# Redesigning an antibody Fv against the IFT122 second beta-propeller domain-containing protein from Dinophyceae

Target sequence: MLAYSGSNMLCIKTGNFPPHMQKLQGFVVGFKGSKIFCLHYISMQTIDVPQSASLYRYMEKKDFETAYRVGCLGVTEADWRLLALDALQNLRFDIARKAFIRIRDVRYIDLLNRITQQYGHKASLTHDEEMLVTAQVLAFQGKYGEAAQHYGRARAFHAAVEM

Starting antibody, heavy (H:) and light (L:) variable domains, each numbered sequentially: VH: EVKLVESGPELKKPGETVKISCKASGFTSTFSLTNWVKQAPGKGLKWMGWIFVRLGILTYADDFKGRFAFSLETSASTAYLQINNLKNEDTATYFCARFDLYLGLTPYWGQGTTLTVSS VL: DIVMTQAPATLSVTPGDRVSLSCRASQSISSGLYWYQQKSHESPRLLLKYASNLDSGIPSRFSGSGSGSDFTLTINSVEPEDVGMYYCQNLYSADYTFGGGTKLEIK

The predicted pose of the binder on its target:
């Protein structure tokens, strides 16, 4: 992250994304993490600039590794939850688990531990296995009708009946 | 032009069902959260929950777990709030608000839908 | 759920006054707080993002401060058109809860 000021503008450059620009009275004198220290006349101010926009841009590209690293620079609990859910939907259990740990969501951490125990020894999941994991997540989320559909597609009628 | 348009006013009786729509136009991304917000007459804003437009993932506030359901049209351009088994206390204005995640959680608000529930 | 508490409930002022509205979160929300103005029969209007970032088109007499659990919206010189309700909203957690609101009125 680079932060600088000129012409009453704060500019923040993160990676290859377009700079974040906002109005600033004074000039940048330093930064640490997501905090920008600004001097105006004789006063020191701190501006907190979360990396949320950058996070979502990496999520759109399905670059969950980089999204996770951006999150570690400073994002909100809500941002972590959305990363976790998007990663989970894309079967990125490692990133989803790390993100849920950041927000201490014990229910989802337990779910991901169970999924990892069931499938963690595999390099990849078959189509049927992907449908079963998706159904497991949907049932966990209370979407029982959709979960049943995915159990049916995976030819796991036994699992669908138990819901 | 980015814009949310909600469906028109509703007059209902207790026990009935209502479905309020929120149509989005001018949005270029599904990385957004469509929120529903209740405001009873003379009362403050009460957050009901959101739906993540890209994935259809839902969060309901505790007070709205039950008779309330959020959904999306297949194209994801329209969000719905359905209220089953209507009660007199459901009389309120219901807002949709779509938070654009790419624009730093910038909210765009619908104009509100007035629901009146009376016997 | 994070509870957002606003004070005072009603604030009666004279045009030109400098006023401050308080919002307290039941636990730390870092800077994840938005401020809104709502006039009668209208949708909420965003004033500030992330506690202190003024939204485009909002007059500079509005400013915000705070981090963690205590936040303040300041109107440096109140104008008659500032009458209305003011709400804070938590966006740090997945539960985007609102405060109860502060009514600003002219004496």
């Amino acid at each position: 992250m680079l932060a600088y000021s000129g012409s009453n503008m704060l500019c923040i450059k993160t990676g290859n994304f377009p700079p974040h620009m906002q109005k600033l009275q004074g000039f940048v004198v330093g930064f640490k993490g997501s905090k920008i220290f600004c001097l105006h006349y004789i006063s020191m101010q701190t501006i907190d600039v979360p990396q949320s926009a950058s996070l979502y841009r990496y999520m759109e590209k399905k670059d969950f590794e980089t999204a996770y690293r951006v999150g570690c620079l400073g994002v909100t609990e809500a941002d972590w939850r959305l990363l976790a859910l998007d990663a989970l939907q894309n079967l990125r259990f490692d990133i989803a688990r790390k993100a849920f740990i950041r927000i201490r969501d014990v229910r989802y951490i337990d779910l991901l531990n169970r999924i990892t125990q069931q499938y963690g020894h595999k390099a990849s999941l078959t189509h049927d296995e992907e449908m079963l994991v998706t159904a497991q997540v949907l049932a966990f989320q209370g979407k029982y009708g959709e979960a049943a559909q995915h159990y049916g597609r995976a030819r796991a009628f036994h699992a669908a009946v138990e819901m | 032009e980015v814009k949310l348009v909600e469906s028109g006013p509703e007059l209902k009786k207790p026990g009935e069902t209502v479905k309020i729509s929120c149509k989005a136009s001018g949005f270029t991304s599904t990385f957004s959260l469509t929120n529903w917000v209740k405001q009873a007459p003379g009362k403050g804003l009460k957050w009901m929950g959101w739906i993540f437009v890209r994935l259809g993932i839902l969060t309901y506030a505790d007070d709205f777990k039950g008779r309330f359901a959020f959904s999306l049209e297949t194209s994801a351009s329209t969000a719905y709030l359905q209220i089953n088994n209507l009660k007199n206390e459901d009389t309120a204005t219901y807002f949709c608000a779509r938070f654009d995640l790419y624009l730093g959680l910038t909210p765009y608000w619908g104009q509100g839908t007035t629901l009146t529930v009376s016997s | 759920d994070i509870v957002m508490t606003q004070a005072p409930a009603t604030l009666s002022v004279t045009p030109g006054d400098r006023v401050s509205l308080s919002c307290r979160a039941s636990q730390s929300i870092s800077s994840g707080l938005y401020w809104y103005q709502q006039k009668s029969h209208e949708s909420p209007r965003l004033l500030l993002k992330y506690a202190s970032n003024l939204d485009s088109g909002i007059p500079s007499r509005f400013s915000g401060s705070g981090s963690g659990s205590d936040f303040t919206l300041t109107i440096n010189s109140v104008e008659p058109e500032d009458v209305g309700m003011y709400y804070c909203q938590n966006l740090y957690s997945a539960d985007y809860t609102f405060g109860g609101g502060t009514k600003l009125e002219i004496k």

The structures and the effects on binding described here are all reasonable estimates from computation; none has been measured.

## L:Leu91Ile

This substitution in CDR-L3 ranks better than the starting antibody, so the mutant becomes the baseline. The contacts do not show why: leucine before and isoleucine after both lie lightly against target Thr76 and Ala78. The two side chains are equally nonpolar and differ only in shape, so any benefit is too subtle to read from the contacts.

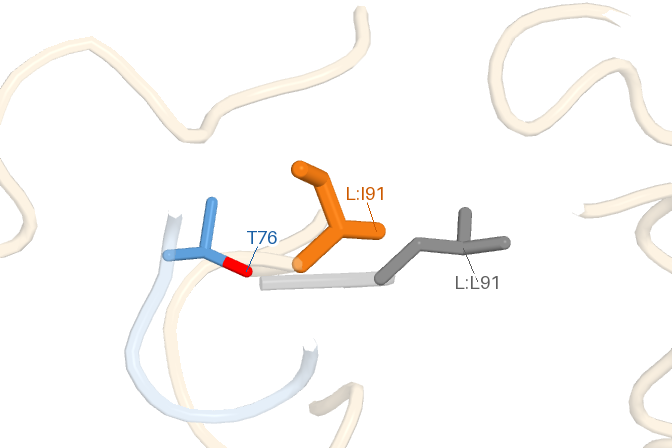
Close-up of L:Leu91Ile beside target Thr76, with the old side chain in gray, the new one in orange and the target in blue. Dashes in these pictures mark polar contacts in a single prediction; only those that persist from model to model count as bonds in the text.

## H:Phe52His

Putting histidine at this CDR-H2 position ranks worse, and the baseline stays. Phenylalanine packs against target Leu82, and histidine still does. Around it, H:Leu33 loses Leu82, H:Leu55 loses Leu85, and H:Arg54 trades its salt bridge with target Asp86 for one with Glu60. A likely reason is that histidine's more polar ring suits a leucine less well.

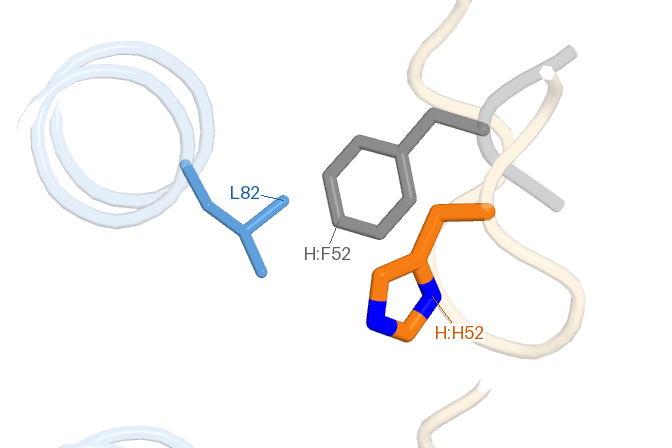
Close-up of H:Phe52His beside target Leu82.

## H:Gly56Ser and H:Tyr102Ala

With both substitutions, predicted binding is stronger, and the pair is carried forward. In CDR-H2, H:Gly56 only grazes target Lys143, whereas H:Ser56 makes a hydrogen bond to it through its backbone. In CDR-H3, H:Tyr102 packs on target Tyr56, Arg57 and Glu60 and hydrogen-bonds to Glu60; alanine keeps just a light touch on Glu60. The new hydrogen bond may help, but the contacts do not explain why losing the tyrosine is tolerated, and the two effects cannot be separated.

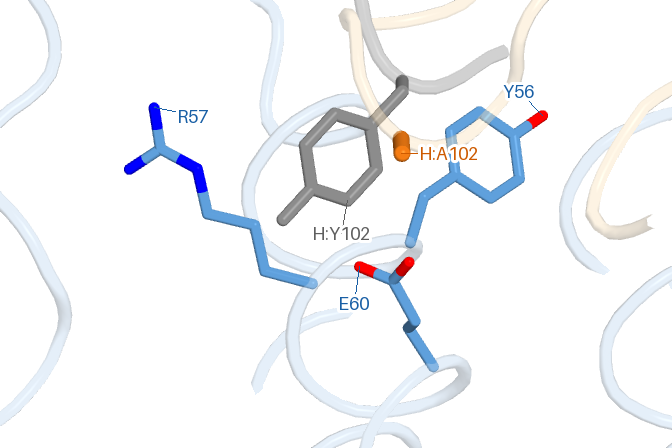
Close-up of H:Tyr102Ala with target Tyr56, Arg57 and Glu60.

## H:Leu55Phe and L:Ser52Thr

This mutant ranks far lower than the baseline and is dropped. In CDR-H2, H:Leu55 packs on target Leu85 and Gln89, and its backbone hydrogen-bonds to Lys143. Phenylalanine keeps Gln89 but loses the other two contacts and packs on Asp86 instead. Swapping a nonpolar neighbor for a charged one probably suits this side chain poorly. L:Ser52Thr, in CDR-L2, leaves its slight contacts with target Gln22 and Ile47 unchanged, though its share of the result is untested.

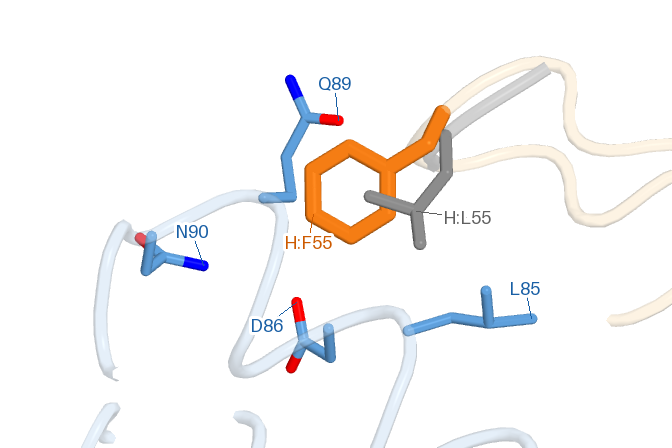
Close-up of H:Leu55Phe with target Leu85, Asp86, Gln89 and Asn90.

## H:Arg54Gln and L:Ala94Gln

Together these are predicted to destabilize the complex severely, so the baseline holds. H:Arg54, in CDR-H2, forms a salt bridge with target Asp86 and hydrogen-bonds to the backbone of Met59, despite sitting near the like-charged Lys62. Glutamine keeps only a faint contact with Lys62. In CDR-L3, L:Gln94 gains packing and a hydrogen bond with target Arg81, which does not rescue the mutant. The lost charge pairing is a plausible cause, since glutamine is neutral.

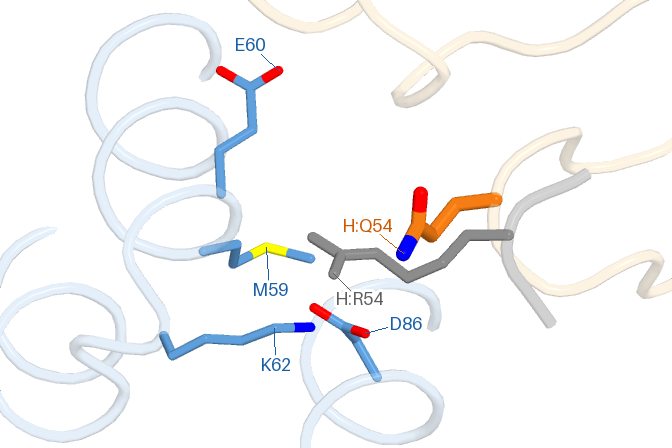
Close-up of H:Arg54Gln with target Met59, Glu60, Lys62 and Asp86.

## L:Tyr50Met

Predicted affinity decreases sharply with this single substitution in CDR-L2, and it is not kept. Tyrosine packs on target Pro50 and Ser52 and hydrogen-bonds to Ser52. Methionine retains only the proline contact. It is nonpolar and has no hydroxyl, so it probably cannot replace what tyrosine offers a site that is part greasy, part polar.

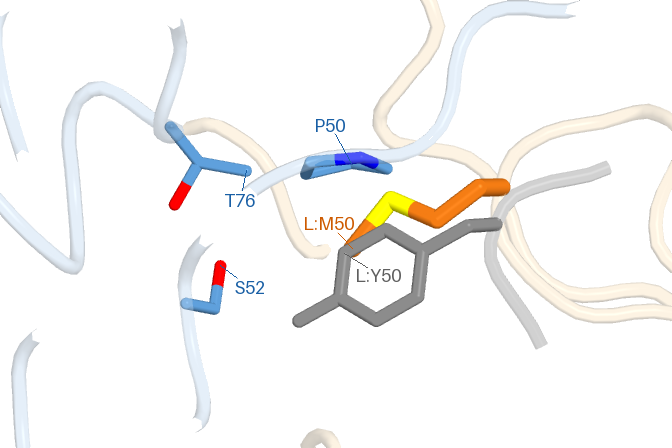
Close-up of L:Tyr50Met with target Pro50, Ser52 and Thr76.

## H:Phe31Lys and H:Phe52Val

This double mutant ranks far worse, leaving the baseline in place. In CDR-H1, H:Phe31 packs on target Tyr56, Met59 and Glu60; lysine merely skims Met59, Glu60 and Asp86. In CDR-H2, valine has only a weak hold on Leu82, where phenylalanine packs. H:Arg54 also loses its salt bridge with Asp86, while H:Thr30 gains a hydrogen bond to Glu60. The loss of two large aromatic side chains is the likeliest explanation, though the contacts cannot divide the blame between them.

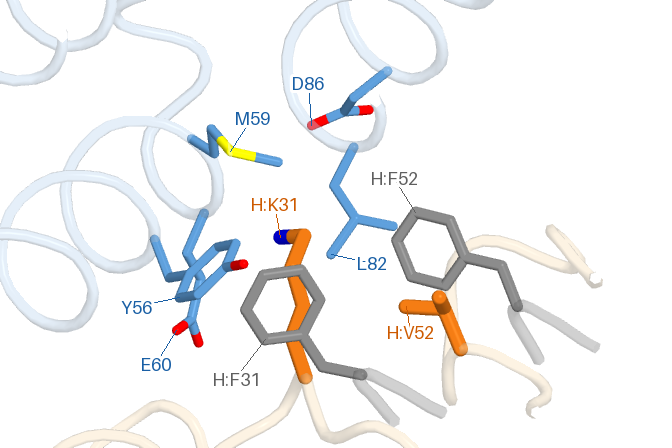
Close-up of H:Phe31Lys and H:Phe52Val with target Tyr56, Met59, Glu60, Leu82 and Asp86.

## H:Phe52Tyr and H:Ile57Leu

Here the mutant ranks higher and becomes the new baseline. Both positions are in CDR-H2. H:Tyr52 keeps the packing on target Leu82 and adds packing and a hydrogen bond to Asp86. H:Leu57 still packs on Leu85 and extends to Gln141 and Lys143. Tyrosine plausibly suits this spot because it pairs an aromatic ring with a polar hydroxyl, but the leucine may contribute just as much.

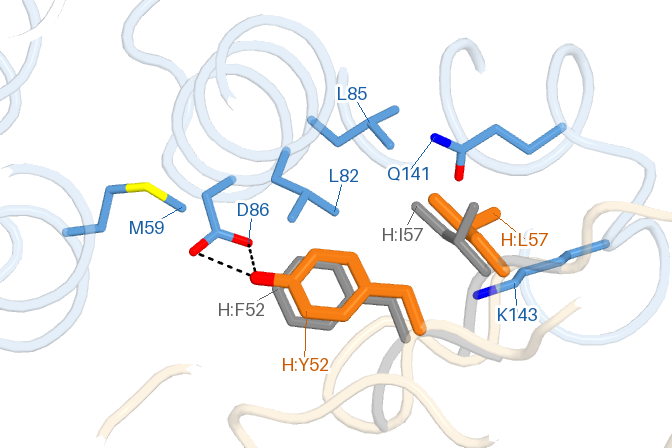
Close-up of H:Ile57Leu and H:Phe52Tyr with target Met59, Leu82, Leu85, Asp86, Gln141 and Lys143.

## L:Ser31Thr and L:Gly32Ala

The pair, in CDR-L1, is predicted to stabilize the complex and is carried forward. The contacts point the other way. L:Ser31 packs on target Asp48 and Pro50 and hydrogen-bonds to the Asp48 backbone, while threonine only brushes Asp48, Val49 and Pro50. L:Gly32 has no steady target contact, and alanine adds just a light one with Thr76. The gain therefore remains unexplained.

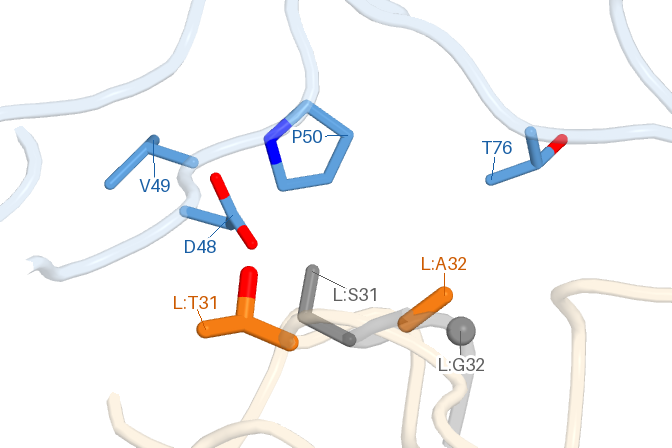
Close-up of L:Ser31Thr and L:Gly32Ala with target Asp48, Val49, Pro50 and Thr76.

## H:Arg54Lys and L:Tyr96Thr

Predicted binding is about the same, so the baseline is retained. H:Lys54 preserves the salt bridge with target Asp86, as expected from its matching positive charge. In CDR-L3, L:Tyr96 packs on target Ala78, and threonine has no steady contact. That loss appears to cost little here, unless the lysine offsets it.

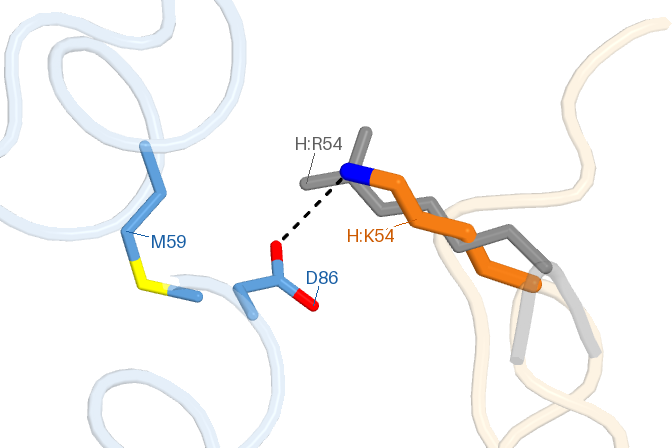
Close-up of H:Arg54Lys with target Met59 and Asp86.

## L:Tyr50His and L:Ala94Asp

This combination ranks far lower and is set aside. L:Tyr50 packs on target Pro50 and Ser52; histidine holds on to neither. L:Asp94 lightly touches Ala78, but the slight contact alanine had with Arg81 is gone. Across the interface, H:Tyr52 loses its packing and hydrogen bond with Asp86. Histidine's smaller, more polar ring may be a poor stand-in for tyrosine, though the aspartate could share responsibility.

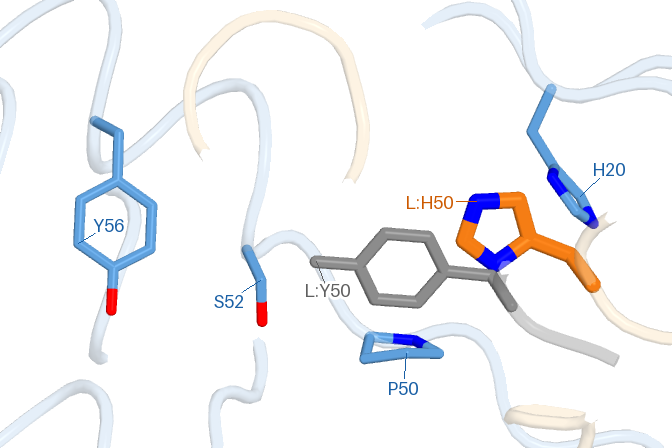
Close-up of L:Tyr50His with target His20, Pro50, Ser52 and Tyr56.

## H:Leu101Tyr

Predicted affinity is essentially unchanged, and the baseline stays. In CDR-H3, H:Leu101 packs on target Tyr56 and Leu82. Tyrosine keeps both, adds packing on Ser52 and Asp79, and hydrogen-bonds to Asp79. The contacts do not explain why these additions bring no predicted gain.

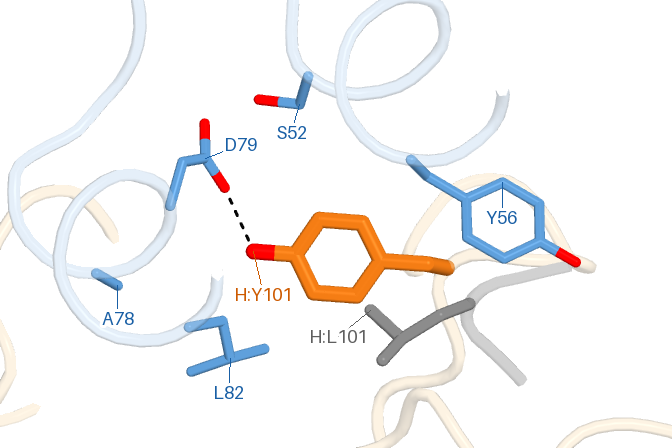
Close-up of H:Leu101Tyr with target Ser52, Tyr56, Ala78, Asp79 and Leu82.

## H:Leu105Val and L:Ser93Asp

The double mutant ranks worse and is not adopted. In CDR-H3, H:Leu105 lightly touches target Tyr56, and the smaller valine loses that contact. In CDR-L3, both serine and aspartate lie lightly against Glu77 and Ala78. Placing a negative charge beside the negative Glu77 may be unfavorable, but neither substitution is tested alone.

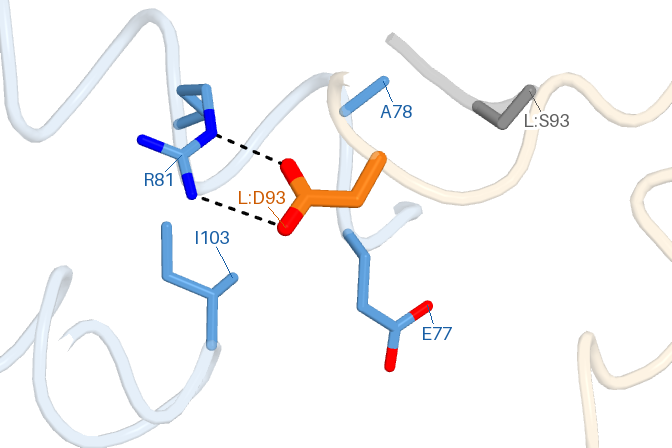
Close-up of L:Ser93Asp with target Glu77, Ala78, Arg81 and Ile103.

## L:Tyr50Thr and L:Tyr92Asp

Predicted binding is much weaker, and the baseline is kept. L:Tyr50 packs on target Pro50 and Ser52. L:Tyr92, in CDR-L3, packs on Thr76 and Glu77 and shares backbone hydrogen bonds with Glu77 and Ala78. The model cannot place either replacement reliably. Both mutations remove an aromatic ring, and aspartate also brings negative charge near Glu77, so either could be at fault.

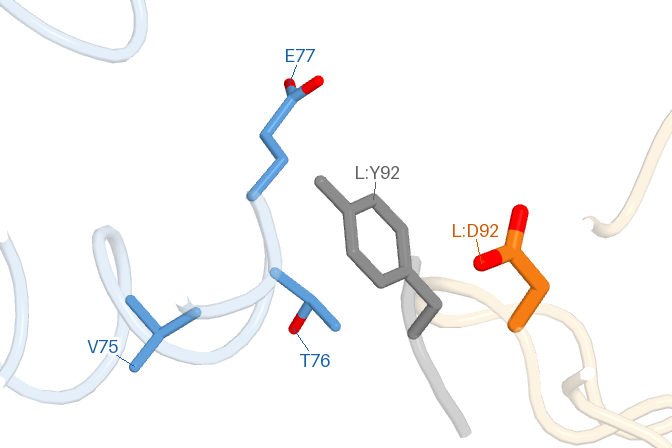
Close-up of L:Tyr92Asp with target Val75, Thr76 and Glu77.

## The final design

The best-ranked design is the baseline that carries L:Ser31Thr and L:Gly32Ala along with every earlier substitution carried forward. It ranks far better than the starting antibody, and its interface is predicted with confidence.

Final sequence: VH: EVKLVESGPELKKPGETVKISCKASGFTSTFSLTNWVKQAPGKGLKWMGWIYVRLSLLTYADDFKGRFAFSLETSASTAYLQINNLKNEDTATYFCARFDLALGLTPYWGQGTTLTVSS VL: DIVMTQAPATLSVTPGDRVSLSCRASQSISTALYWYQQKSHESPRLLLKYASNLDSGIPSRFSGSGSGSDFTLTINSVEPEDVGMYYCQNIYSADYTFGGGTKLEIK

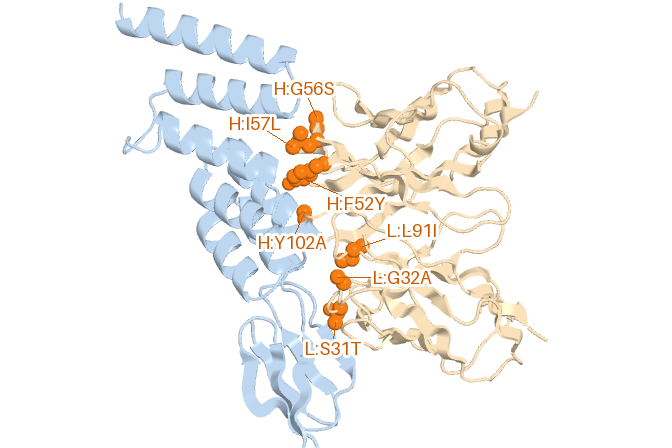
The whole final complex, with the target in pale blue, the binder in pale orange and the side chains that differ from the start as orange spheres.

## What this target wants from a binder

The predictions favor a heavy chain that meets target Leu82, Leu85 and Asp86 with nonpolar, aromatic and positive side chains. H:52 wants a large aromatic ring: histidine alone ranks worse, and tyrosine does well alongside H:Ile57Leu. H:54 appears to need positive charge, since lysine holds level while neutral glutamine falls far, each in a pair. Leucine looks better than phenylalanine at H:55, and phenylalanine better than lysine at H:31, again judged from pairs. H:101 accepts leucine or tyrosine.

On the light chain, L:50 gives the clearest lesson: keep tyrosine against target Pro50 and Ser52. Methionine alone fails badly in the predictions, and histidine and threonine do so in pairs. Tyrosine at L:92 also looks worth keeping, while L:96 seems more forgiving. It is prudent to avoid adding acids at L:92 to L:94, close to target Glu77, although every such mutant carried a second change.